# Designing a minibinder against a type III secretion chaperone

The target is a type III secretion system chaperone from Robbsia andropogonis.

Target sequence: MPTANDLLTTLAQQAGLPLTFDANGWCMFEIDGLWVALHRTPSHLIMHGMIGAYPDRLDDATFWRDALFRNTATLKTAGAAISMHDGRTLILTRPVANDLPDINSIGALSVTFVDTLRGLAAALPMADTTPLPSAASDGGMLPMFGGPYMAV

Starting binder sequence: MKKIYINSNSPELLKDLLKLINEEYGDKDIEDLSDEELKELFEKFKKKHDPARAERVIDFFKFYRSQLKL

The predicted pose of the binder on its target:
């Protein structure tokens, strides 16, 4: 039976990263200044990404409704959902079934997830933020996640 | 029940937060830390680092911790 361990092993191989689950079944890492956490469950490998934290928008109902509205497109294009945590943090989440028909597609699914995460972070800026380093500015970024390396 | 594993690719600030937690509370499960214990830990962490960057790491950690109950 395929497991989330098999998915992570394949992804680690494809990404060239030493990705492993911790004792709680989580693997946390950074790509292009974006923070990603992978969660092992009995049926899925769940991808999470931090879109951003918005302490200056706690009373800005329009901002939060806009983020919620974006879920329709996000689900359709990336199979992912946007959620709010602790009243101030937006997280992108995508479950990937452990029995993924082609295990080697985990890399492409991860690229789509990271691209979606990058786009949402840009579209939902903090009210007063210094932008995260962009993928275009880092020559040491992983080829499968970095736009400039993949585009060239 | 288990120490937080620090992935080598984790952000340096996240690694620093996880180390601090492990040093101060390594014999407790993360989900069992009290709000007061976390507040004191986060204040120590924020004194060591740029406040804006530290707050982002803390928010990501809080999300992670919230999921351990599920």
């Amino acid at each position: 039976m395929p497991t989330a361990n098999d998915l992570l092993t394949t992804l680690a191989q494809q990404a060239g990263l030493p990705l492993t689950f911790d004792a709680n079944g989580w693997c946390m890492f950074e790509i292009d200044g974006l923070w990603v956490a992978l969660h092992r469950t009995p049926s899925h490998l769940i991808m999470h990404g931090m879109i951003g934290a918005y302490p200056d928008r706690l009373d800005d109902a329009t901002f939060w409704r806009d983020a919620l509205f974006r879920n329709t497109a996000t689900l359709k294009t990336a199979g992912a959902a946007i959620s709010m945590h602790d009243g101030r943090t937006l997280i992108l989440t995508r479950p990937v079934a452990n029995d993924l028909p082609d295990i080697n597609s985990i890399g492409a699914l991860s690229v789509t997830f990271v691209d979606t995460l990058r786009g949402l972070a840009a579209a939902l800026p903090m009210a007063d933020t210094t932008p995260l380093p962009s993928a275009a500015s880092d020559g040491g970024m992983l080829p499968m996640f970095g736009g400039p390396y993949m585009a060239v | 029940m288990k120490k937080i594993y620090i992935n080598s690719n984790s952000p340096e600030l996240l690694k620093d937060l996880l180390k601090l937690i492990n040093e101060e509370y390594g014999d407790k499960d993360i989900e069992d830390l009290s709000d007061e214990e976390l507040k004191e830990l986060f204040e120590k962490f924020k004194k060591k680092h740029d406040p804006a960057r530290a707050e982002r790491v803390i928010d990501f950690f809080k999300f992670y911790r919230s999921q351990l109950k599920l």

All structures and binding effects here are computed rather than measured, so any of them may be mistaken.

## Variant 1: S8F

Q: Binder residue S8 lies in a loop and only grazes the target's P18. What happens when S8F puts an aromatic ring there?

A: Predicted affinity is about the same, and the starting design remains the running best. F8 merely brushes the target's E30. The pose shifts, with binder S10 losing its hydrogen bond to the target's M28 backbone and binder P11 leaving the target's W35. The ring apparently finds no pocket to fill.

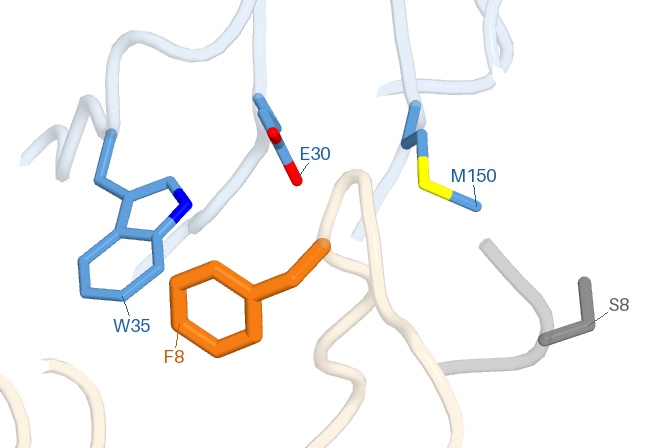
S8F near target E30, W35 and M150, with the old binder overlaid on the new pose; in the close-ups, the old side chain is gray, the new one orange and target residues blue. The close-ups each come from a single predicted structure, whose polar contacts are dashed; the description keeps to bonds found in a majority of the models.

## Variant 2: S10Q

Q: In the same loop, binder S10 hydrogen-bonds to the backbone of the target's M28. How does the longer side chain of S10Q fare?

A: Predicted affinity is higher, and this variant becomes the running best. Q10 rests against M28 instead of bonding to its backbone. Binder Y5 also gains contact with the target's N24, as does the backbone of binder K3 through a hydrogen bond. The added packing and these neighboring adjustments probably outweigh the lost bond.

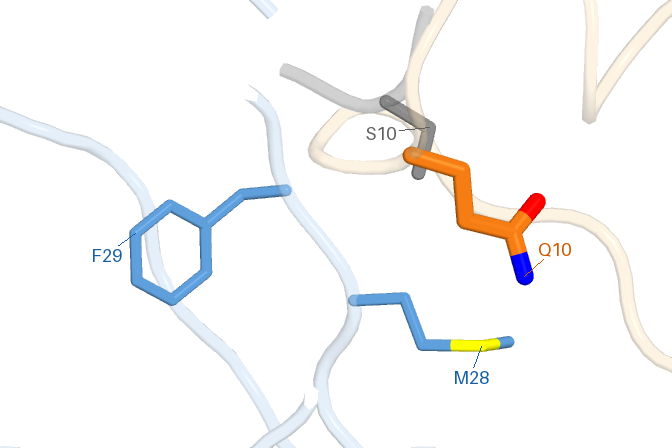
S10Q beside target M28 and F29.

## Variant 3: V57L

Q: V57, in the binder's third helix, lies against the target's W35. What does V57L do with one more carbon?

A: It gives much higher predicted affinity, so L57 joins Q10 in the running best. The partner is still W35, but the surroundings change: binder L14 now reaches W35, binder D59 meets target M50, and binder R53 forms a salt bridge with target E30. The recent N24 contacts disappear, along with binder P11's contact with E30. Leucine reaches farther than valine and suits a helix better, which may seat the binder more snugly around the tryptophan.

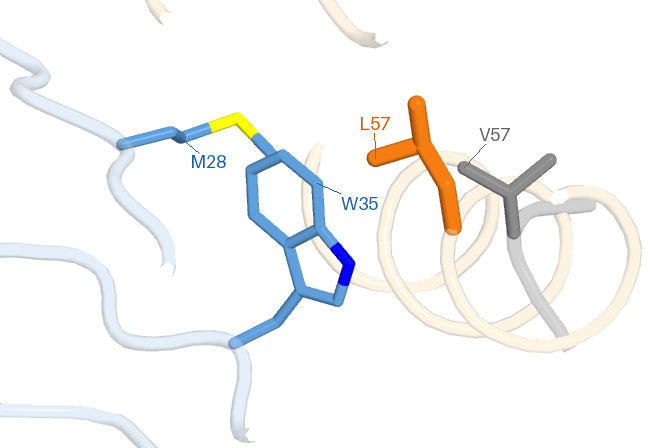
V57L beside target M28 and W35.

## Variant 4: L14I

Q: L14, in the binder's first helix, touches the target's M28 and W35. Does it matter if L14I rearranges the same atoms?

A: Predicted affinity is much lower, and L14 stays. I14 keeps both partners, binder L13 gains contact with W35, and binder Y5 loses the target's D22. These changes hardly explain so large a drop. Isoleucine branches next to the backbone, which may strain the helix or spoil a close fit.

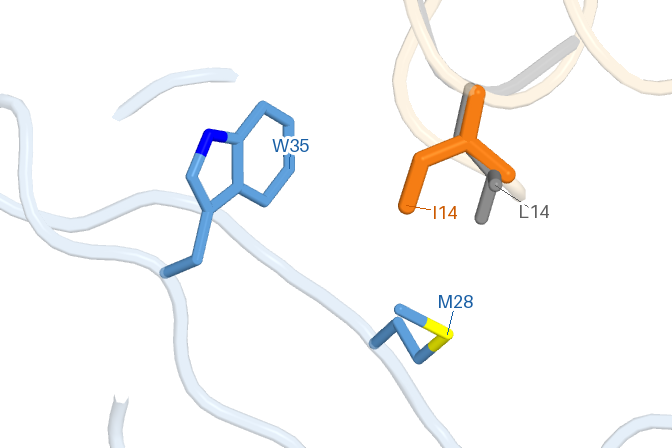
L14I with target M28 and W35, the old binder overlaid on the new pose.

## Variant 5: Y5H

Q: The binder's loop residue Y5 leans on the target's D22 and A23. What follows from the smaller ring of Y5H?

A: Little changes in predicted affinity, and the running best keeps Y5. H5 touches only A23. Elsewhere, binder E55 forms a salt bridge with the target's R88, while binder D59 gains packing against R88 and loses it against target A53. Either these changes offset each other or none is worth much.

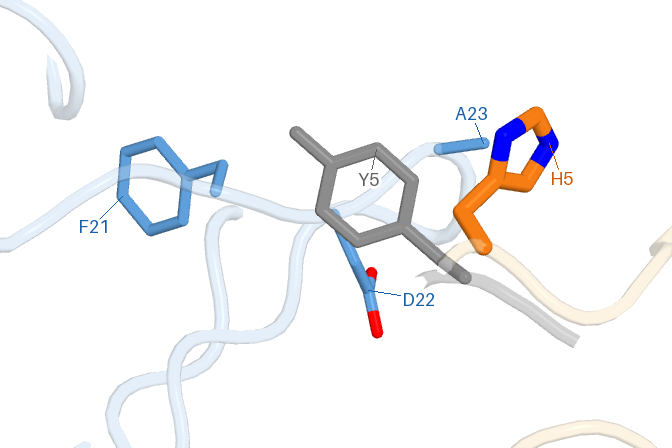
Y5H near target F21, D22 and A23.

## Variant 6: Y5R

Q: Y5R brings a positive charge to the binder position that touches the target's acidic D22 and its neighbor A23. What is the effect?

A: Predicted affinity holds roughly level, so the substitution is not kept. R5 forms no lasting contact with the target. A nearby opposite charge does not guarantee a salt bridge, perhaps because water competes well for a flexible side chain on a loop.

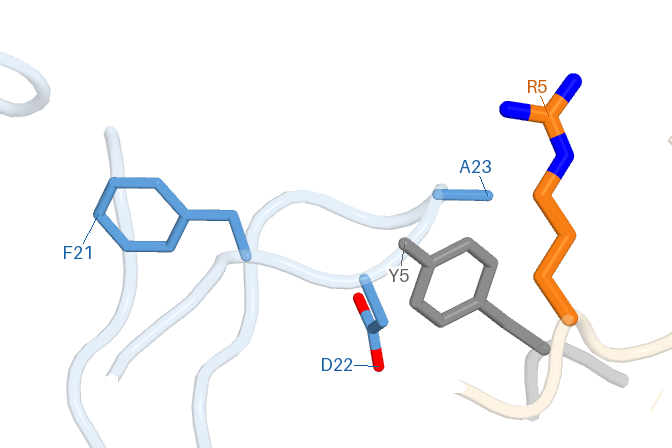
Y5R near target F21, D22 and A23.

## Variant 7: D59E

Q: D59, in the binder's third helix, contacts the target's M50 and A53 and forms a salt bridge with its R88. What if D59E lengthens the acid?

A: The variant has about the same predicted affinity, and D59 remains. E59 still meets M50 and A53, but the salt bridge is gone. That charge pair seems to contribute little.

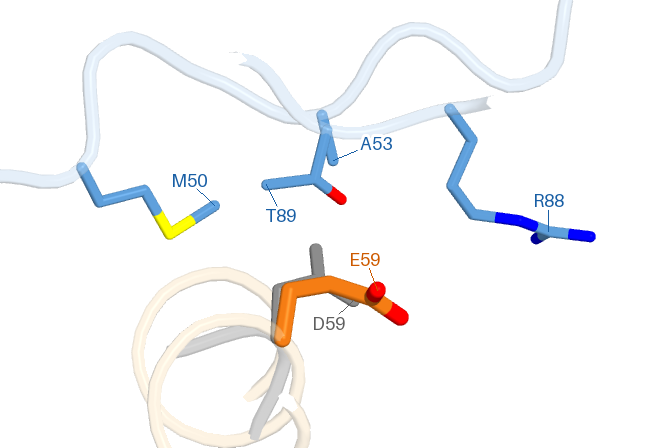
D59E among target M50, A53, R88 and T89.

## Variant 8: F63I

Q: Farther along that helix, binder F63 sits among the target's W26, H48, H85 and I91. How does F63I, still hydrophobic but without a ring, compare?

A: Predicted affinity is far lower, and the running best retains F63. The binder can no longer be placed reliably, so nothing firm can be said about what I63 touches. A broad, flat ring probably spans these target side chains in a way that the shorter, branched isoleucine cannot.

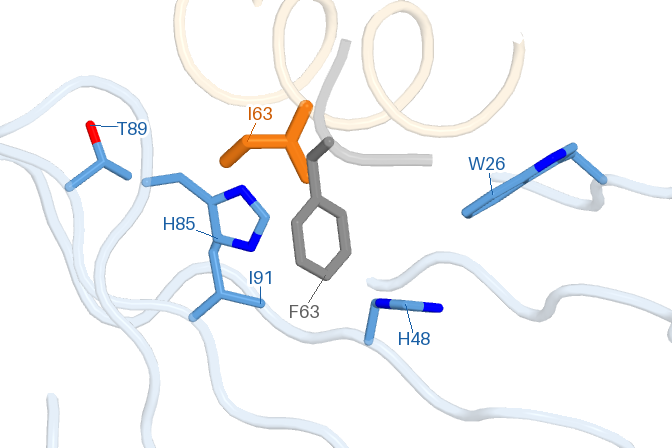
F63I with target W26, H48, H85, T89 and I91.

## Variant 9: Y5L

Q: Y5L replaces the binder tyrosine lying against the target's D22 and A23 with an aliphatic side chain. Where does that leave the design?

A: Predicted affinity is essentially unchanged, and Y5 stays. L5 has no persistent partner on the target. With histidine, arginine and leucine all performing like tyrosine, this position appears to supply little of the predicted binding.

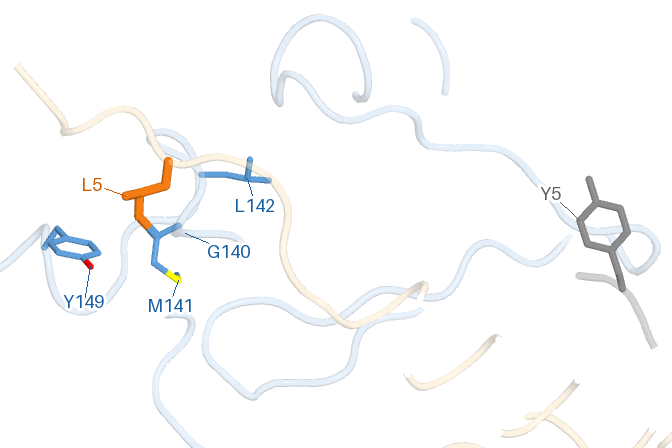
Y5L with target G140, M141, L142 and Y149, the old binder overlaid on the new pose.

## Variant 10: N9S

Q: Binder N9 rests on P18 in a target loop. What comes of the short, hydroxyl-bearing side chain of N9S?

A: There is no clear change in predicted affinity, so N9 is retained. S9 keeps the P18 contact and adds hydrogen bonds to the P18 backbone and to target T20, while binder D59 loses target A53. The new bonds may simply replace ones that these polar groups would otherwise make with water.

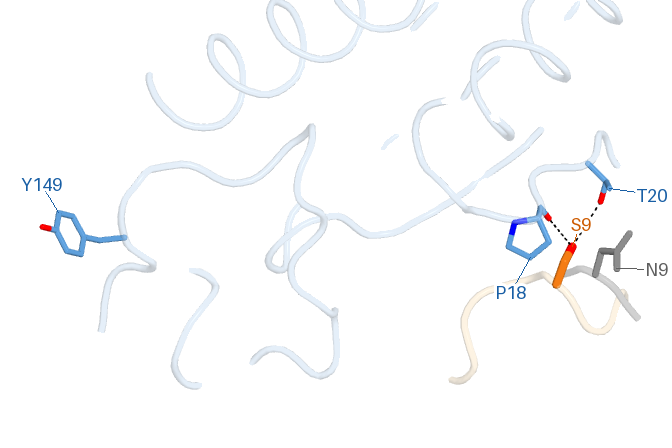
N9S near target P18, T20 and Y149.

## Variant 11: G26P

Q: G26 sits in a binder loop and has no regular contact with the target. What does G26P do?

A: Predicted affinity is higher, and P26 enters the running best alongside Q10 and L57. The proline does not engage the target either, so contacts do not explain the gain. One possibility is that exchanging the most flexible residue for the most constrained steadies the binder's own fold.

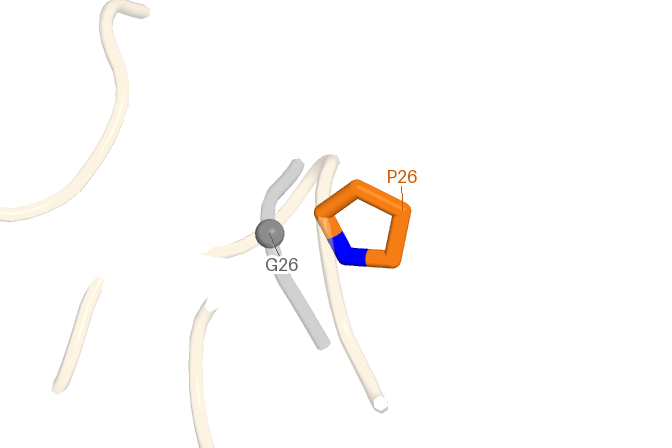
G26P, with no target residue close enough to be drawn.

## Variant 12: R56Y

Q: R56, in the binder's third helix, lies along the target's M50. How does an aromatic side chain fare there in R56Y?

A: The result is much lower predicted affinity, and R56 stays. Yet Y56 touches both M50 and target W35 and hydrogen-bonds to the M50 backbone, while binder K2 gains a hydrogen bond to target N24. The contacts alone would suggest a gain. The rigid ring may crowd the region around W35, or arginine's charge and flexibility may matter.

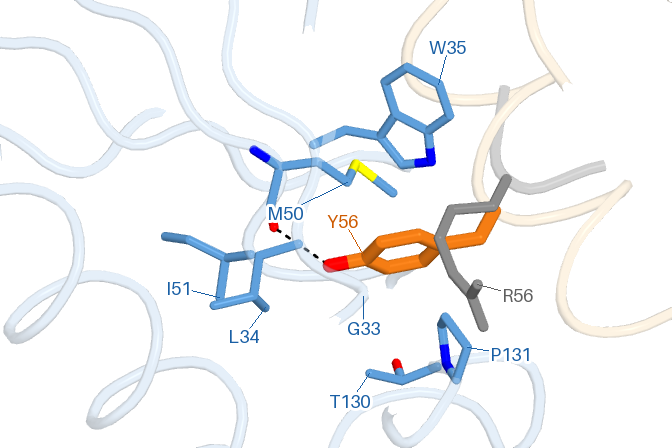
R56Y with target G33, L34, W35, M50, I51, T130 and P131.

## Variant 13: S66E

Q: Near the end of the third helix, binder S66 just skims the target's H85. What happens with the longer, acidic side chain of S66E?

A: Predicted affinity stays about where it was, and the substitution is dropped. E66 lies against H85 and hydrogen-bonds to it, and binder N7 gains a hydrogen bond to target T20. The cost of immobilizing a glutamate and stripping away its water may cancel the benefit.

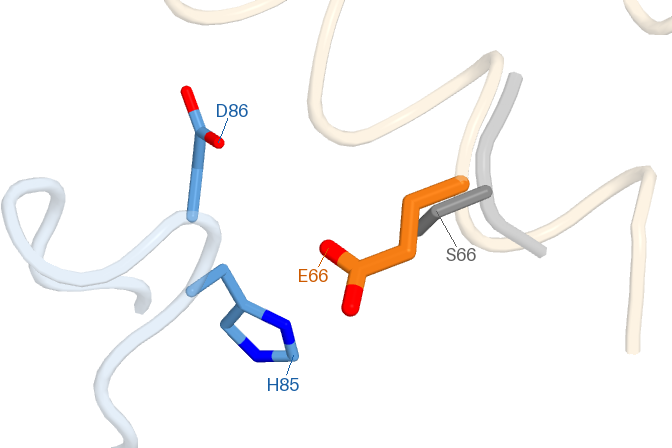
S66E beside target H85 and D86.

## Variant 14: E55Q

Q: Binder E55, in the third helix, forms a salt bridge with the target's R88 in the starting design but has no stable partner in the running best. What does E55Q change by removing the charge?

A: It makes little difference to predicted affinity, and E55 remains. Q55 also stays free of the target, which suggests that a charge here is dispensable.

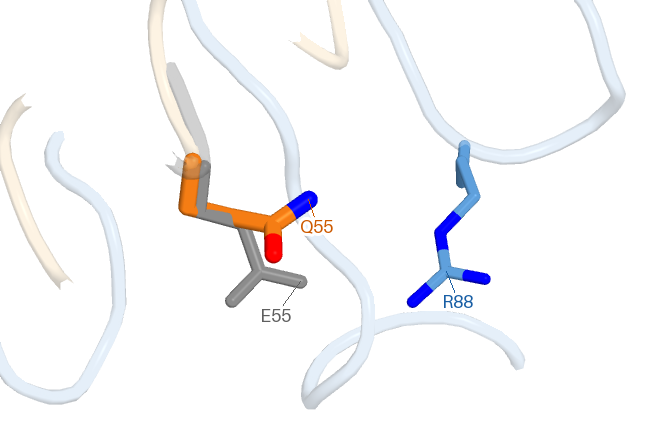
E55Q near target R88.

## Variant 15: D59Q

Q: In the current running best, binder D59 touches the target's M50 and A53. How does the neutral amide of D59Q compare?

A: Predicted affinity is again similar, so D59 is kept. Q59 meets the same residues. Aspartate, glutamate and glutamine all serve about equally, suggesting that the modest packing here depends on neither charge nor exact length.

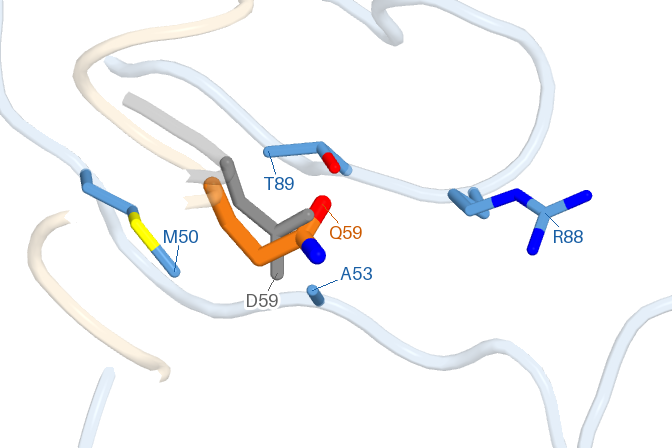
D59Q among target M50, A53, R88 and T89.

## Variant 16: N9T

Q: N9T puts a branched side chain with a hydroxyl where binder N9 meets the target's P18. What results?

A: Predicted affinity barely moves, and the running best keeps N9. T9 preserves the P18 contact and hydrogen-bonds to target T20, as does binder N7. As with serine, extra polar bonds to this loop seem to bring little net benefit.

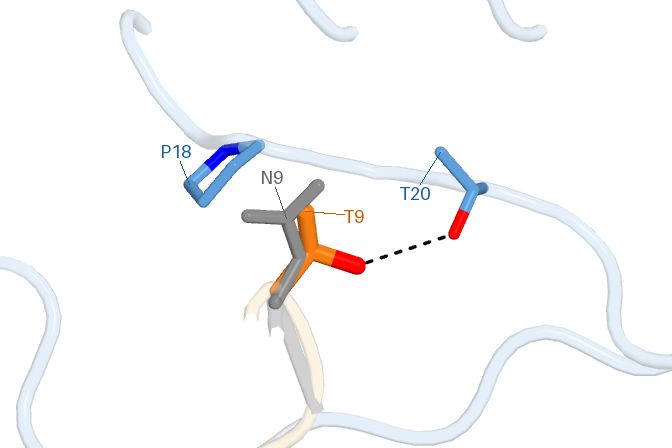
N9T beside target P18 and T20.

## Variant 17: F60Y

Q: Binder F60, in the third helix, nestles against the target's strands, touching M28, W35, V36, A37, H48, G49, M50 and I91. What does the added hydroxyl of F60Y do?

A: Predicted affinity is far lower, and F60 stays. Y60 hydrogen-bonds to the backbone of A37 and H48 but loses its packing against H48, G49 and I91. The pocket probably fits phenylalanine closely, so the hydroxyl displaces the ring and buries a polar group at a cost the new bonds cannot repay.

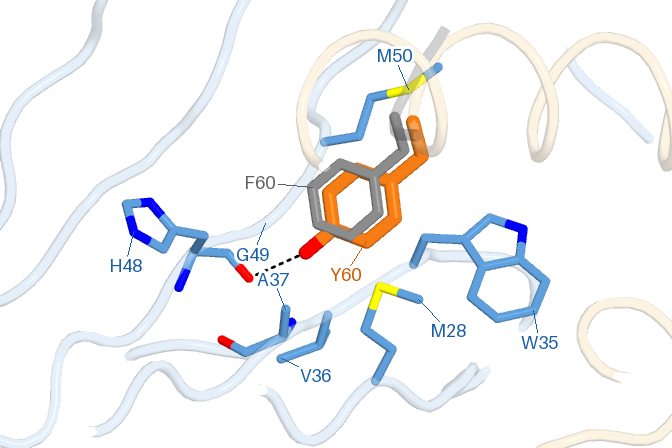
F60Y among target M28, W35, V36, A37, H48, G49 and M50.

## What this target wants from a binder

The best design overall carries S10Q, V57L and G26P. Its predicted affinity is much higher than that of the starting design, and its interface is modelled with confidence.

Final binder sequence: MKKIYINSNQPELLKDLLKLINEEYPDKDIEDLSDEELKELFEKFKKKHDPARAERLIDFFKFYRSQLKL

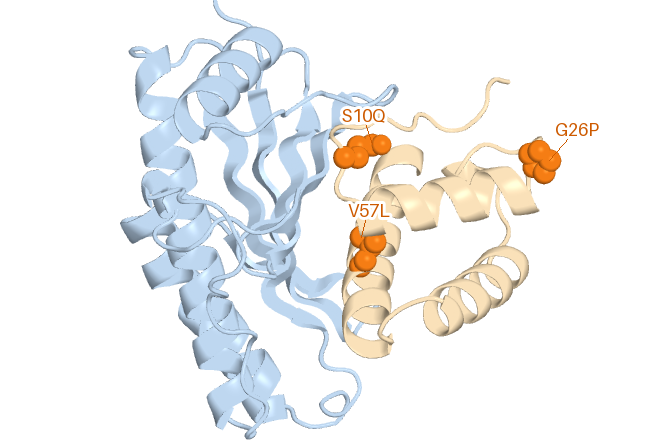
The whole final complex, with the target in pale blue, the binder in pale orange and the side chains that differ from the start as orange spheres.

The predictions favor closely fitted hydrophobic side chains against the target's strands. They favor phenylalanine at binder position 60, in the pocket that includes target W35, A37 and M50, and at position 63, against target W26, H48, H85 and I91. Leucine is preferred at binder positions 14 and 57, both touching the target's W35.

Around that core, they favor arginine over tyrosine at binder position 56, glutamine over serine at 10 and proline over glycine at 26, although neither Q10 nor P26 has a steady target contact in the final model. Binder P11, R53, Y64, Q67 and L68 also contact the target, but no variant tests them. Binder positions 5, 8, 9, 55, 59 and 66 tolerate the substitutions tried without a clear predicted gain.

The changes to avoid, according to the predictions, are isoleucine at binder position 14 or 63 and tyrosine at 56 or 60. They give little reason to chase extra hydrogen bonds or salt bridges at the rim, and favor preserving the shape of the hydrophobic core.